# Editing a minibinder against a YwqK family antitoxin

A tryptophan set among the tyrosines of a beta strand is the landmark of this binding site. It belongs to a YwqK family antitoxin from an unclassified Hymenobacter, and the sequence used may be just one domain of the protein.

Target sequence: MLIGLAVIVAACTATPPTGRFDRLGQRQGRHRAYYDDARTQLLTRGRYRHGQPVGRWRYYALAGELQRQERYRRHGFSDVTYYYPSGQVARRGRARVIDEPSGAHFFWLGEWQHFSPAGTLDSVQRYELGKHLSTRYLTDKRKLPER

The starting 94-residue minibinder: MSAKEKLKKLMDKIAKMGSPVIIAAAELFNNDEPPDGENSFFEKMRRGKVTAKEAIKGLKLMAKAIKEEFNSKEAKEVLKEIEELIKELEKELQ

This is the structural model for those sequences.
């Protein structure tokens, strides 16, 4: 009986990155990131091609609801949508990532639409290279609840 | 060097890793309002215009994204810097 005593040791290994790399060592194919080491709570998912994010990327709140989505276009442009926990669109617009010697910069550009939780377009903001230029309100503020 | 100066340098290192996905992960923290006329929480962190509590949350999200995207020695060094800075910032909250 003493010889039969077994010590159960759980394998404790560092969690390796998910996904794959191409022959140049760049990210390739499906990608996922998680809030937890056990990989049960998804943070983000999407796809790489030759080290570049492509297509649709999804970002989740800790509770699991979709919070942000990007659709990557050419030349670093993307269409970006944020959601309320209900799944209703909260805001959307365009962005661009530009690689500079100082590092990557992510800019909002053009018009960004902001919606109420009920789905009403409340305002449009304008951006140039990430700088907020203006806001135009589209709702009658006299009818909104007092804040 | 102060925690705020360490944060600025660390954000610059992360930006040089060149992954918009890591930057986008930080945006989940502050998706309701742009801070101080800036449209991204990452840039607010880069300028040190965040509380210690906000910085800790942003750093934790970026670390999760970095762990899944990179497996280089450089990335492991950045992750260690993140962990150390989080500990320093947590002491400030006590």

All structures and effects described here came from computation, with no experimental measurement. Each variant was built on, and compared with, the best design so far, called the baseline.

## 1. Glu33Phe

With Glu33Phe, in a binder loop, the modelled interface deteriorated. The glutamate had only grazed the target's Arg91, whereas the ring lay against its Tyr82, Tyr83, Tyr84 and Ala90. However, the binder shifted, and its Asp32 lost a backbone hydrogen bond to Arg91. The new packing may not have repaid that rearrangement, and the edit was dropped.

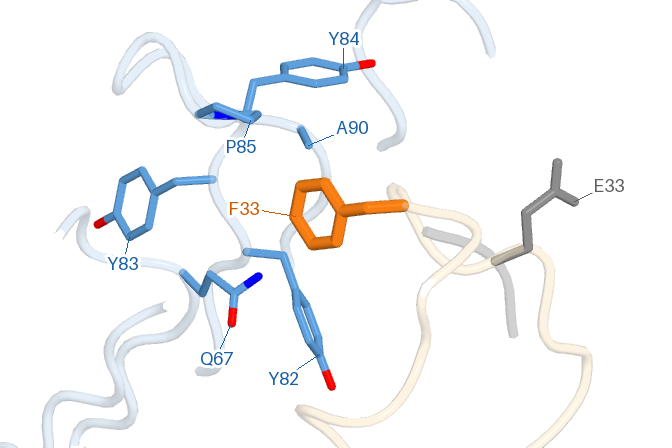
Glu33Phe near the target's Tyr82, Tyr83 and Tyr84, with the old binder overlaid on the new pose, the old side chain gray, the new one orange and target residues blue. These views use one predicted model apiece and draw its polar contacts as dashes; the text follows the consensus of the predictions, so the two can differ.

## 2. Ala65Gln

Ala65Gln, in the binder's fourth helix, improved the modelled interface greatly. Alanine had made no lasting contact, while glutamine hydrogen-bonded to the target's His31 and Thr44, probably because it was both long and polar enough. The pose also moved, bringing binder Pro20 against target Tyr72 and binder Pro35 against target Tyr82. This became the baseline.

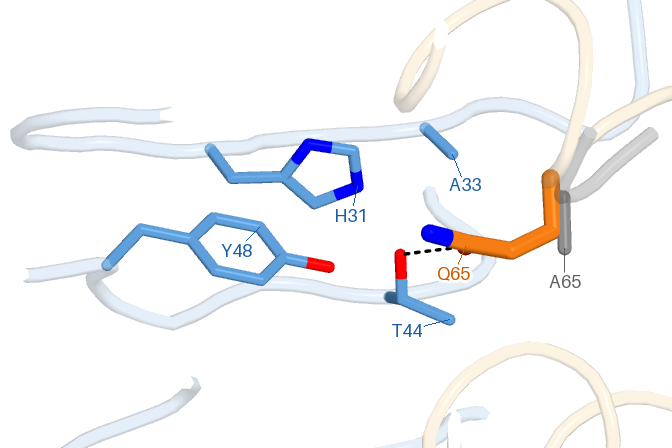
Ala65Gln with the target's His31, Ala33, Thr44 and Tyr48.

## 3. Lys64Asp

The modelled interface deteriorated under Lys64Asp, one position earlier in that helix. Both residues rested on the target's Tyr35, but only lysine hydrogen-bonded to its backbone. Aspartate is short, cannot donate that bond and would put negative charge near the target's Asp37, any of which could have mattered. Lysine stayed.

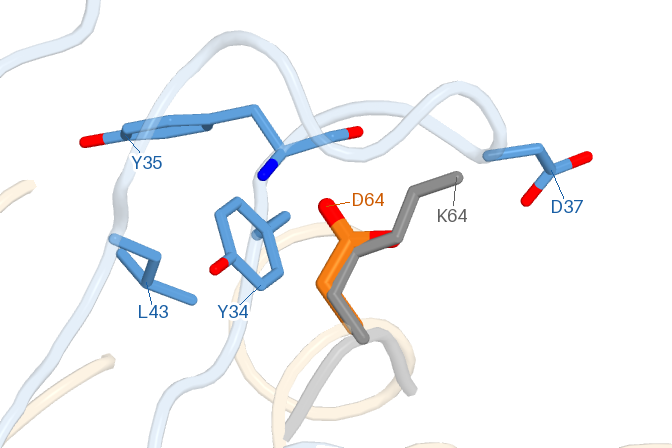
Lys64Asp beside the target's Tyr35, Asp37 and Leu43.

## 4. Asp36Asn

The loop edit Asp36Asn left the modelled interface about level. Aspartate had packed against the target's Trp108, whereas asparagine merely brushed it and Tyr127. Three hydrogen bonds elsewhere also disappeared, so the contacts do not readily explain the even result. The baseline was unchanged.

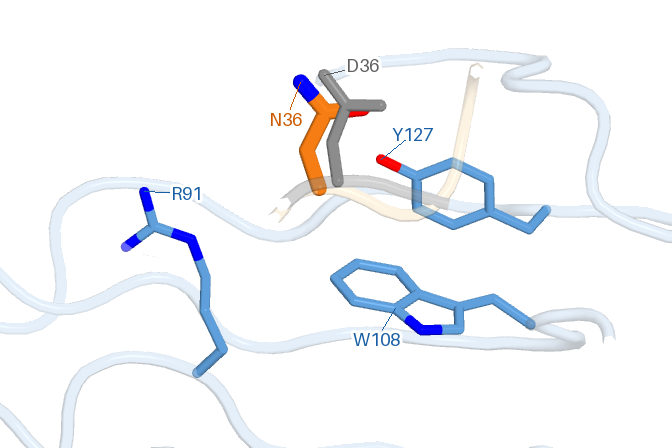
Asp36Asn with the target's Arg91, Trp108 and Tyr127.

## 5. Lys67Leu

Lys67Leu, in the fourth helix, made little difference to the modelled interface. A salt bridge to the target's Asp37 vanished, and leucine found no stable partner. The bridge seems to have been worth little, as is common for charge pairs exposed to water. The edit was not kept.

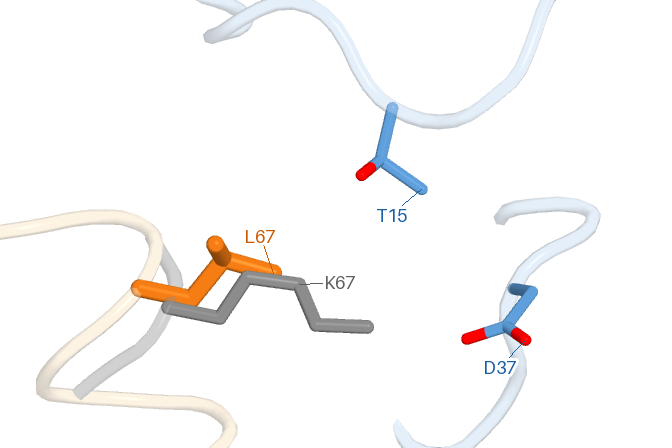
Lys67Leu near the target's Thr15 and Asp37.

## 6. Gly37Phe

After Gly37Phe, the modelled interface deteriorated sharply. This loop glycine had lightly touched the target's Trp108, Tyr127 and Gly130, and phenylalanine packed on Trp108 alone. Pairing aromatic rings is often favorable, but the loop may have needed glycine's small size or backbone freedom. Glycine was retained.

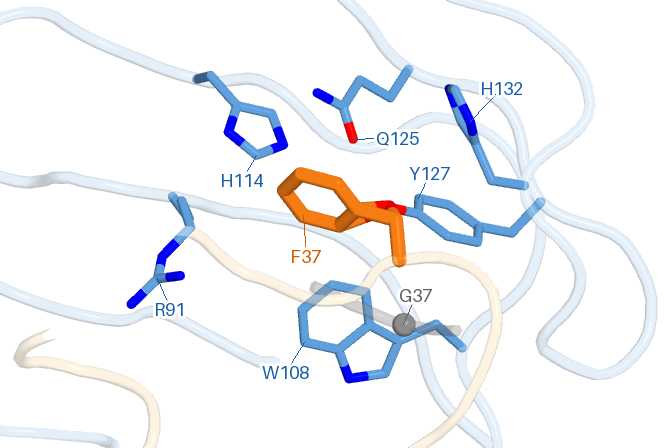
Gly37Phe among the target's Trp108, Gln125, Tyr127 and His132.

## 7. Val21Phe

Val21Phe, in the second helix, caused a large deterioration of the modelled interface. Valine had nestled against the target's Pro53, Trp57 and Tyr59. Phenylalanine kept the first two and reached Tyr48 and Tyr72, but binder Pro20 lost the target's Pro53 and Tyr72, and binder Leu28 lost its Gln67. The ring probably wedged the helix out of place, and it was discarded.

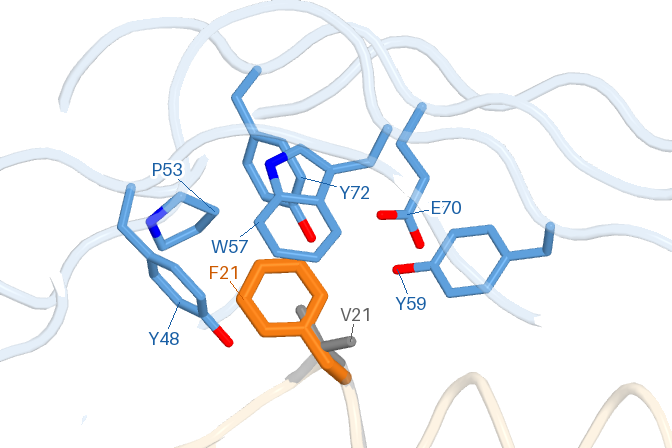
Val21Phe with the target's Tyr48, Pro53, Trp57, Tyr59 and Tyr72.

## 8. Glu69Gln

The modelled interface deteriorated markedly with Glu69Gln, in the fourth helix. Glutamate had packed against the target's Arg27 and Tyr48, hydrogen-bonding to Tyr48 and, through its backbone, to Arg27. Glutamine held no steady contact, and the binder shifted. Since the two have nearly the same shape, the lost negative charge is a likely cause. Glutamate remained.

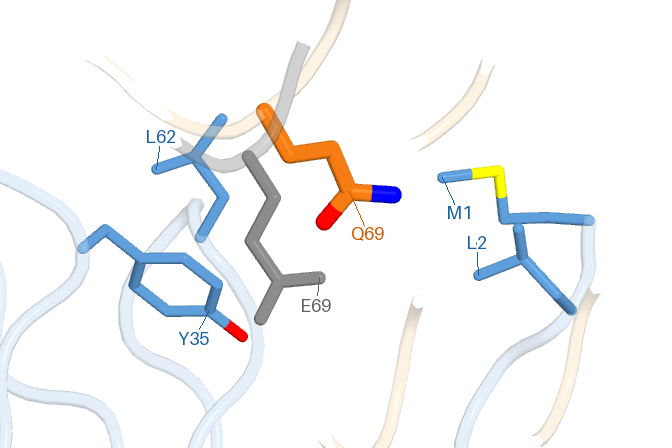
Glu69Gln with the target's Met1, Leu2, Tyr35 and Leu62, the old binder overlaid on the new pose.

## 9. Pro20Ala + Val21Leu + Gly37Val

Together, Pro20Ala + Val21Leu + Gly37Val made the modelled interface deteriorate severely. In the baseline, Pro20 had rested on the target's Pro53, Tyr72 and Val97, Val21 on its Trp57 patch, and Gly37 lightly on its Trp108. The variant could not be placed reliably, so its contacts are unknown and no single edit can be blamed. All three were dropped.

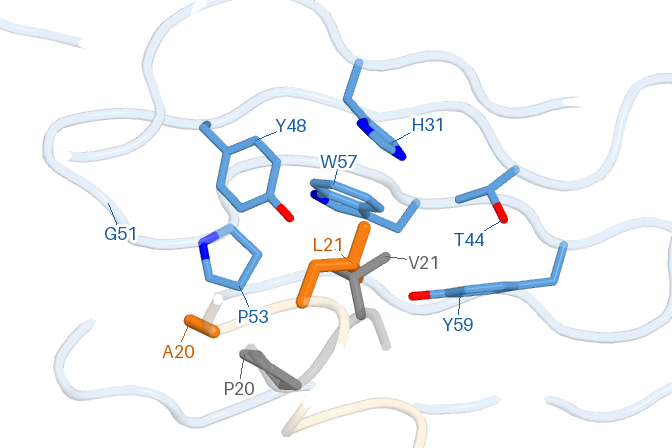
Val21Leu and Pro20Ala with the target's Tyr48, Pro53, Trp57 and Tyr59.

## 10. Glu69Asn

Glu69Asn led the modelled interface to deteriorate. Asparagine kept the backbone bond to the target's Arg27 and added hydrogen bonds to its Arg27, His31 and Arg32, but let go of Tyr48. Like glutamine, it lacked both the charge and the Tyr48 bond, which suggests that these mattered more than extra polar contacts. The baseline stood.

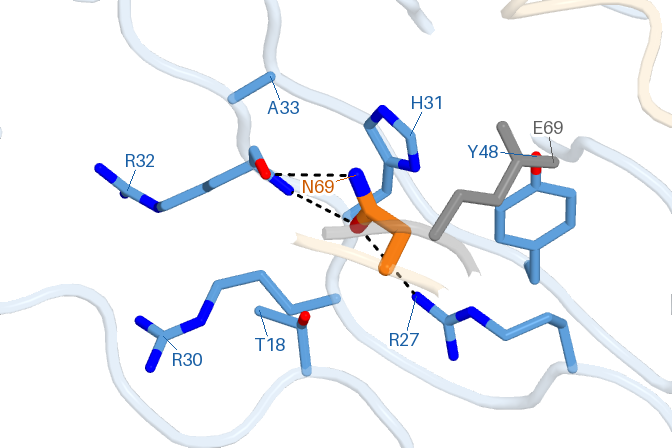
Glu69Asn among the target's Arg27, His31, Arg32 and Tyr48.

## 11. Gln65Tyr

A steep deterioration of the modelled interface followed Gln65Tyr. Tyrosine still hydrogen-bonded to the target's Thr44 and packed on its Ala33, Leu43 and Thr44, but the His31 bond was gone. Binder Leu61 also came away from target Tyr35. The site apparently suited a slim group able to engage both polar partners, and glutamine was kept.

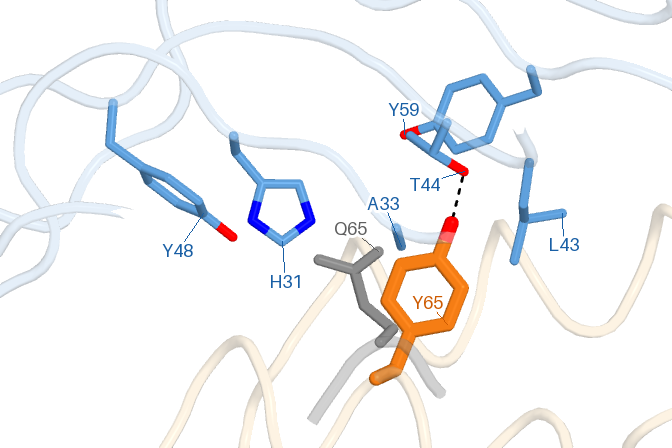
Gln65Tyr with the target's His31, Ala33, Leu43 and Thr44.

## 12. Val21Leu

On its own, Val21Leu made the modelled interface deteriorate heavily. Leucine kept the target's Trp57 but traded Pro53 and Tyr59 for Tyr48. The pose moved, and binder Pro20 and Leu28 lost the same contacts as with phenylalanine. Even one extra carbon seems to have been too much, so valine stayed.

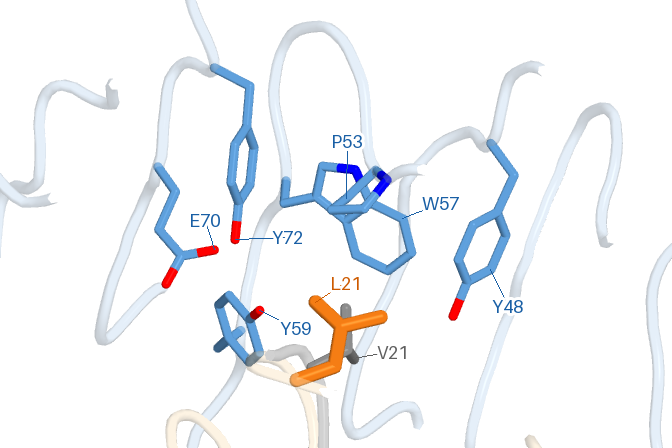
Val21Leu beside the target's Tyr48, Pro53, Trp57 and Tyr59.

## 13. Ala24Asn

The modelled interface improved with Ala24Asn, in the second helix. Asparagine preserved alanine's packing on the target's Tyr59 and Arg68 and added hydrogen bonds to its Arg68 and Glu70. An amide can both accept and donate, which plausibly suited these oppositely charged neighbors. This variant became the baseline.

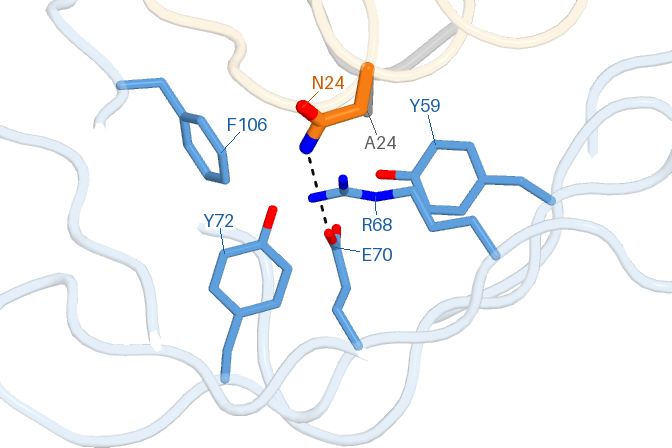
Ala24Asn with the target's Tyr59, Arg68, Glu70 and Tyr72.

## 14. Pro34Glu

Under the loop edit Pro34Glu, the modelled interface deteriorated. Proline had lain against the target's Tyr84, Ala90 and Arg91, while glutamate settled on nothing, and binder Pro35 lost target Tyr82. A few contacts gained by the second helix apparently did not compensate. The edit was set aside.

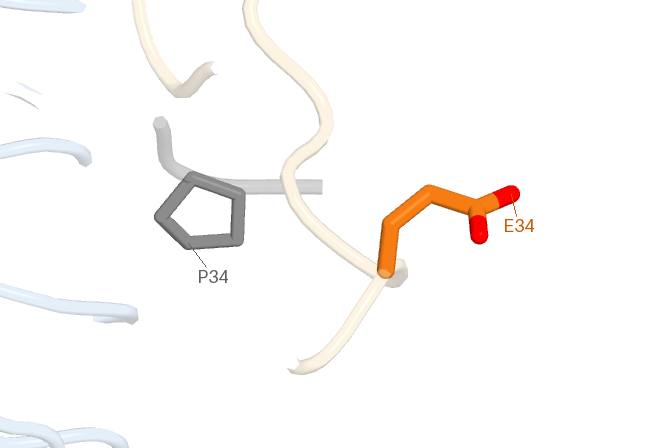
Pro34Glu, with the old binder overlaid on the new pose and no target residue near enough to draw.

## 15. Lys16Ser + Leu28Phe + Gln65Leu

Lys16Ser + Leu28Phe + Gln65Leu brought a major deterioration of the modelled interface. In the first helix, serine only skimmed the target's Ser102, where lysine had packed. Phenylalanine, in the second, kept the target's Gln67 but exchanged its Tyr59 for Arg68 and Tyr82. Leucine at 65 could not hydrogen-bond to the target's His31 or Thr44. That loss is a plausible contributor, though none of these edits was tested alone. None was carried forward.

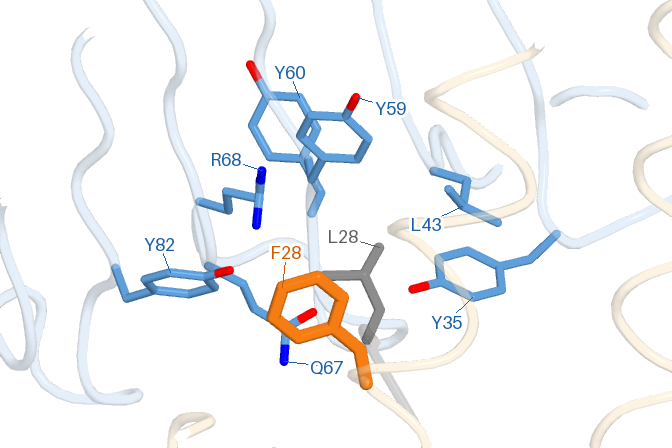
Leu28Phe with the target's Tyr59, Gln67, Arg68 and Tyr82.

## 16. Pro34Lys + Leu61Ile + Gln65Glu

With Pro34Lys + Leu61Ile + Gln65Glu, the modelled interface improved. Lysine gave up proline's contacts, as glutamate had, so that packing was not indispensable. Isoleucine, in the fourth helix, kept leucine's hold on the target's Tyr35 and Leu43, and Glu65 kept the bonds to its His31 and Thr44.

Elsewhere, binder Asn24 gained a backbone bond to target Arg68, Val21 moved from the target's Tyr59 to its Tyr48, and binder Lys64 lost its bond to target Tyr35. The contacts do not reveal which edit helped, and all three were kept.

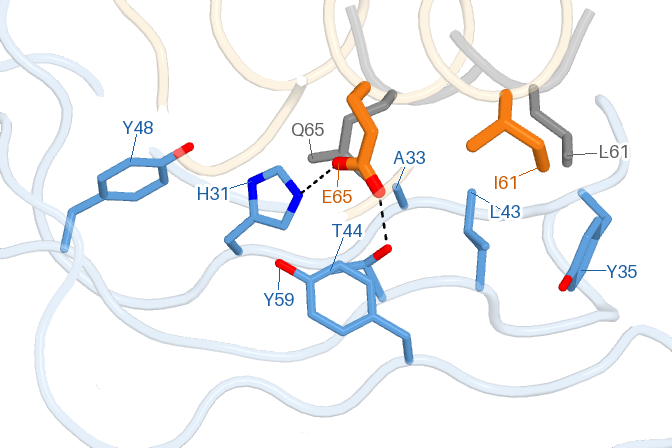
Gln65Glu and Leu61Ile with the target's His31, Tyr35, Leu43 and Thr44.

## The final design

That last variant was the best overall, differing from the start by Ala24Asn + Pro34Lys + Leu61Ile + Ala65Glu. Its interface was confidently predicted and greatly improved over the original.

Final sequence: MSAKEKLKKLMDKIAKMGSPVIINAAELFNNDEKPDGENSFFEKMRRGKVTAKEAIKGLKIMAKEIKEEFNSKEAKEVLKEIEELIKELEKELQ

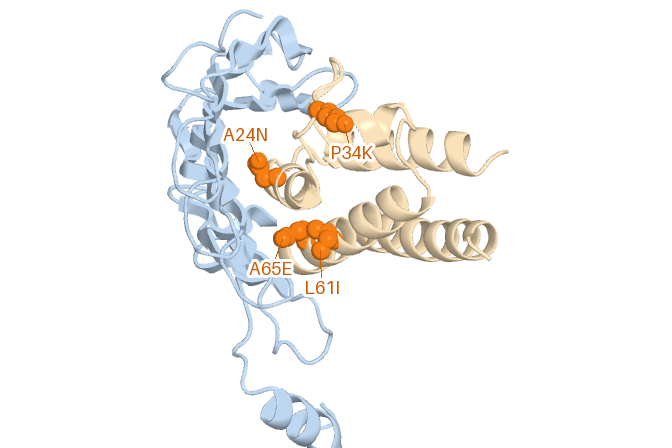
The final complex, with the target pale blue, the binder pale orange and side chains that differ from the start as orange spheres.

## What this target wants from a binder

The predictions favored a close-fitting second helix, with Pro20 against the target's Pro53, Tyr72 and Val97, a compact valine at 21 on its Trp57, and Leu28 on its Tyr59 and Gln67. Position 24 benefited from a small amide facing the target's Arg68 and Glu70.

On the fourth helix, they favored glutamine or glutamate at 65 to bond with the target's His31 and Thr44, and glutamate at 69 by its Arg27 and Tyr48. Leucine or isoleucine at 61 covered the target's Tyr35 and Leu43, and lysine was preferred to aspartate at 64.

The models argued against neutral amides at 69, a lone swap to glutamate at 34, and enlarging Val21 or Gly37. Although the site is rich in aromatic residues, new rings at binder positions 21, 33, 37 and 65 each made the predicted interface worse.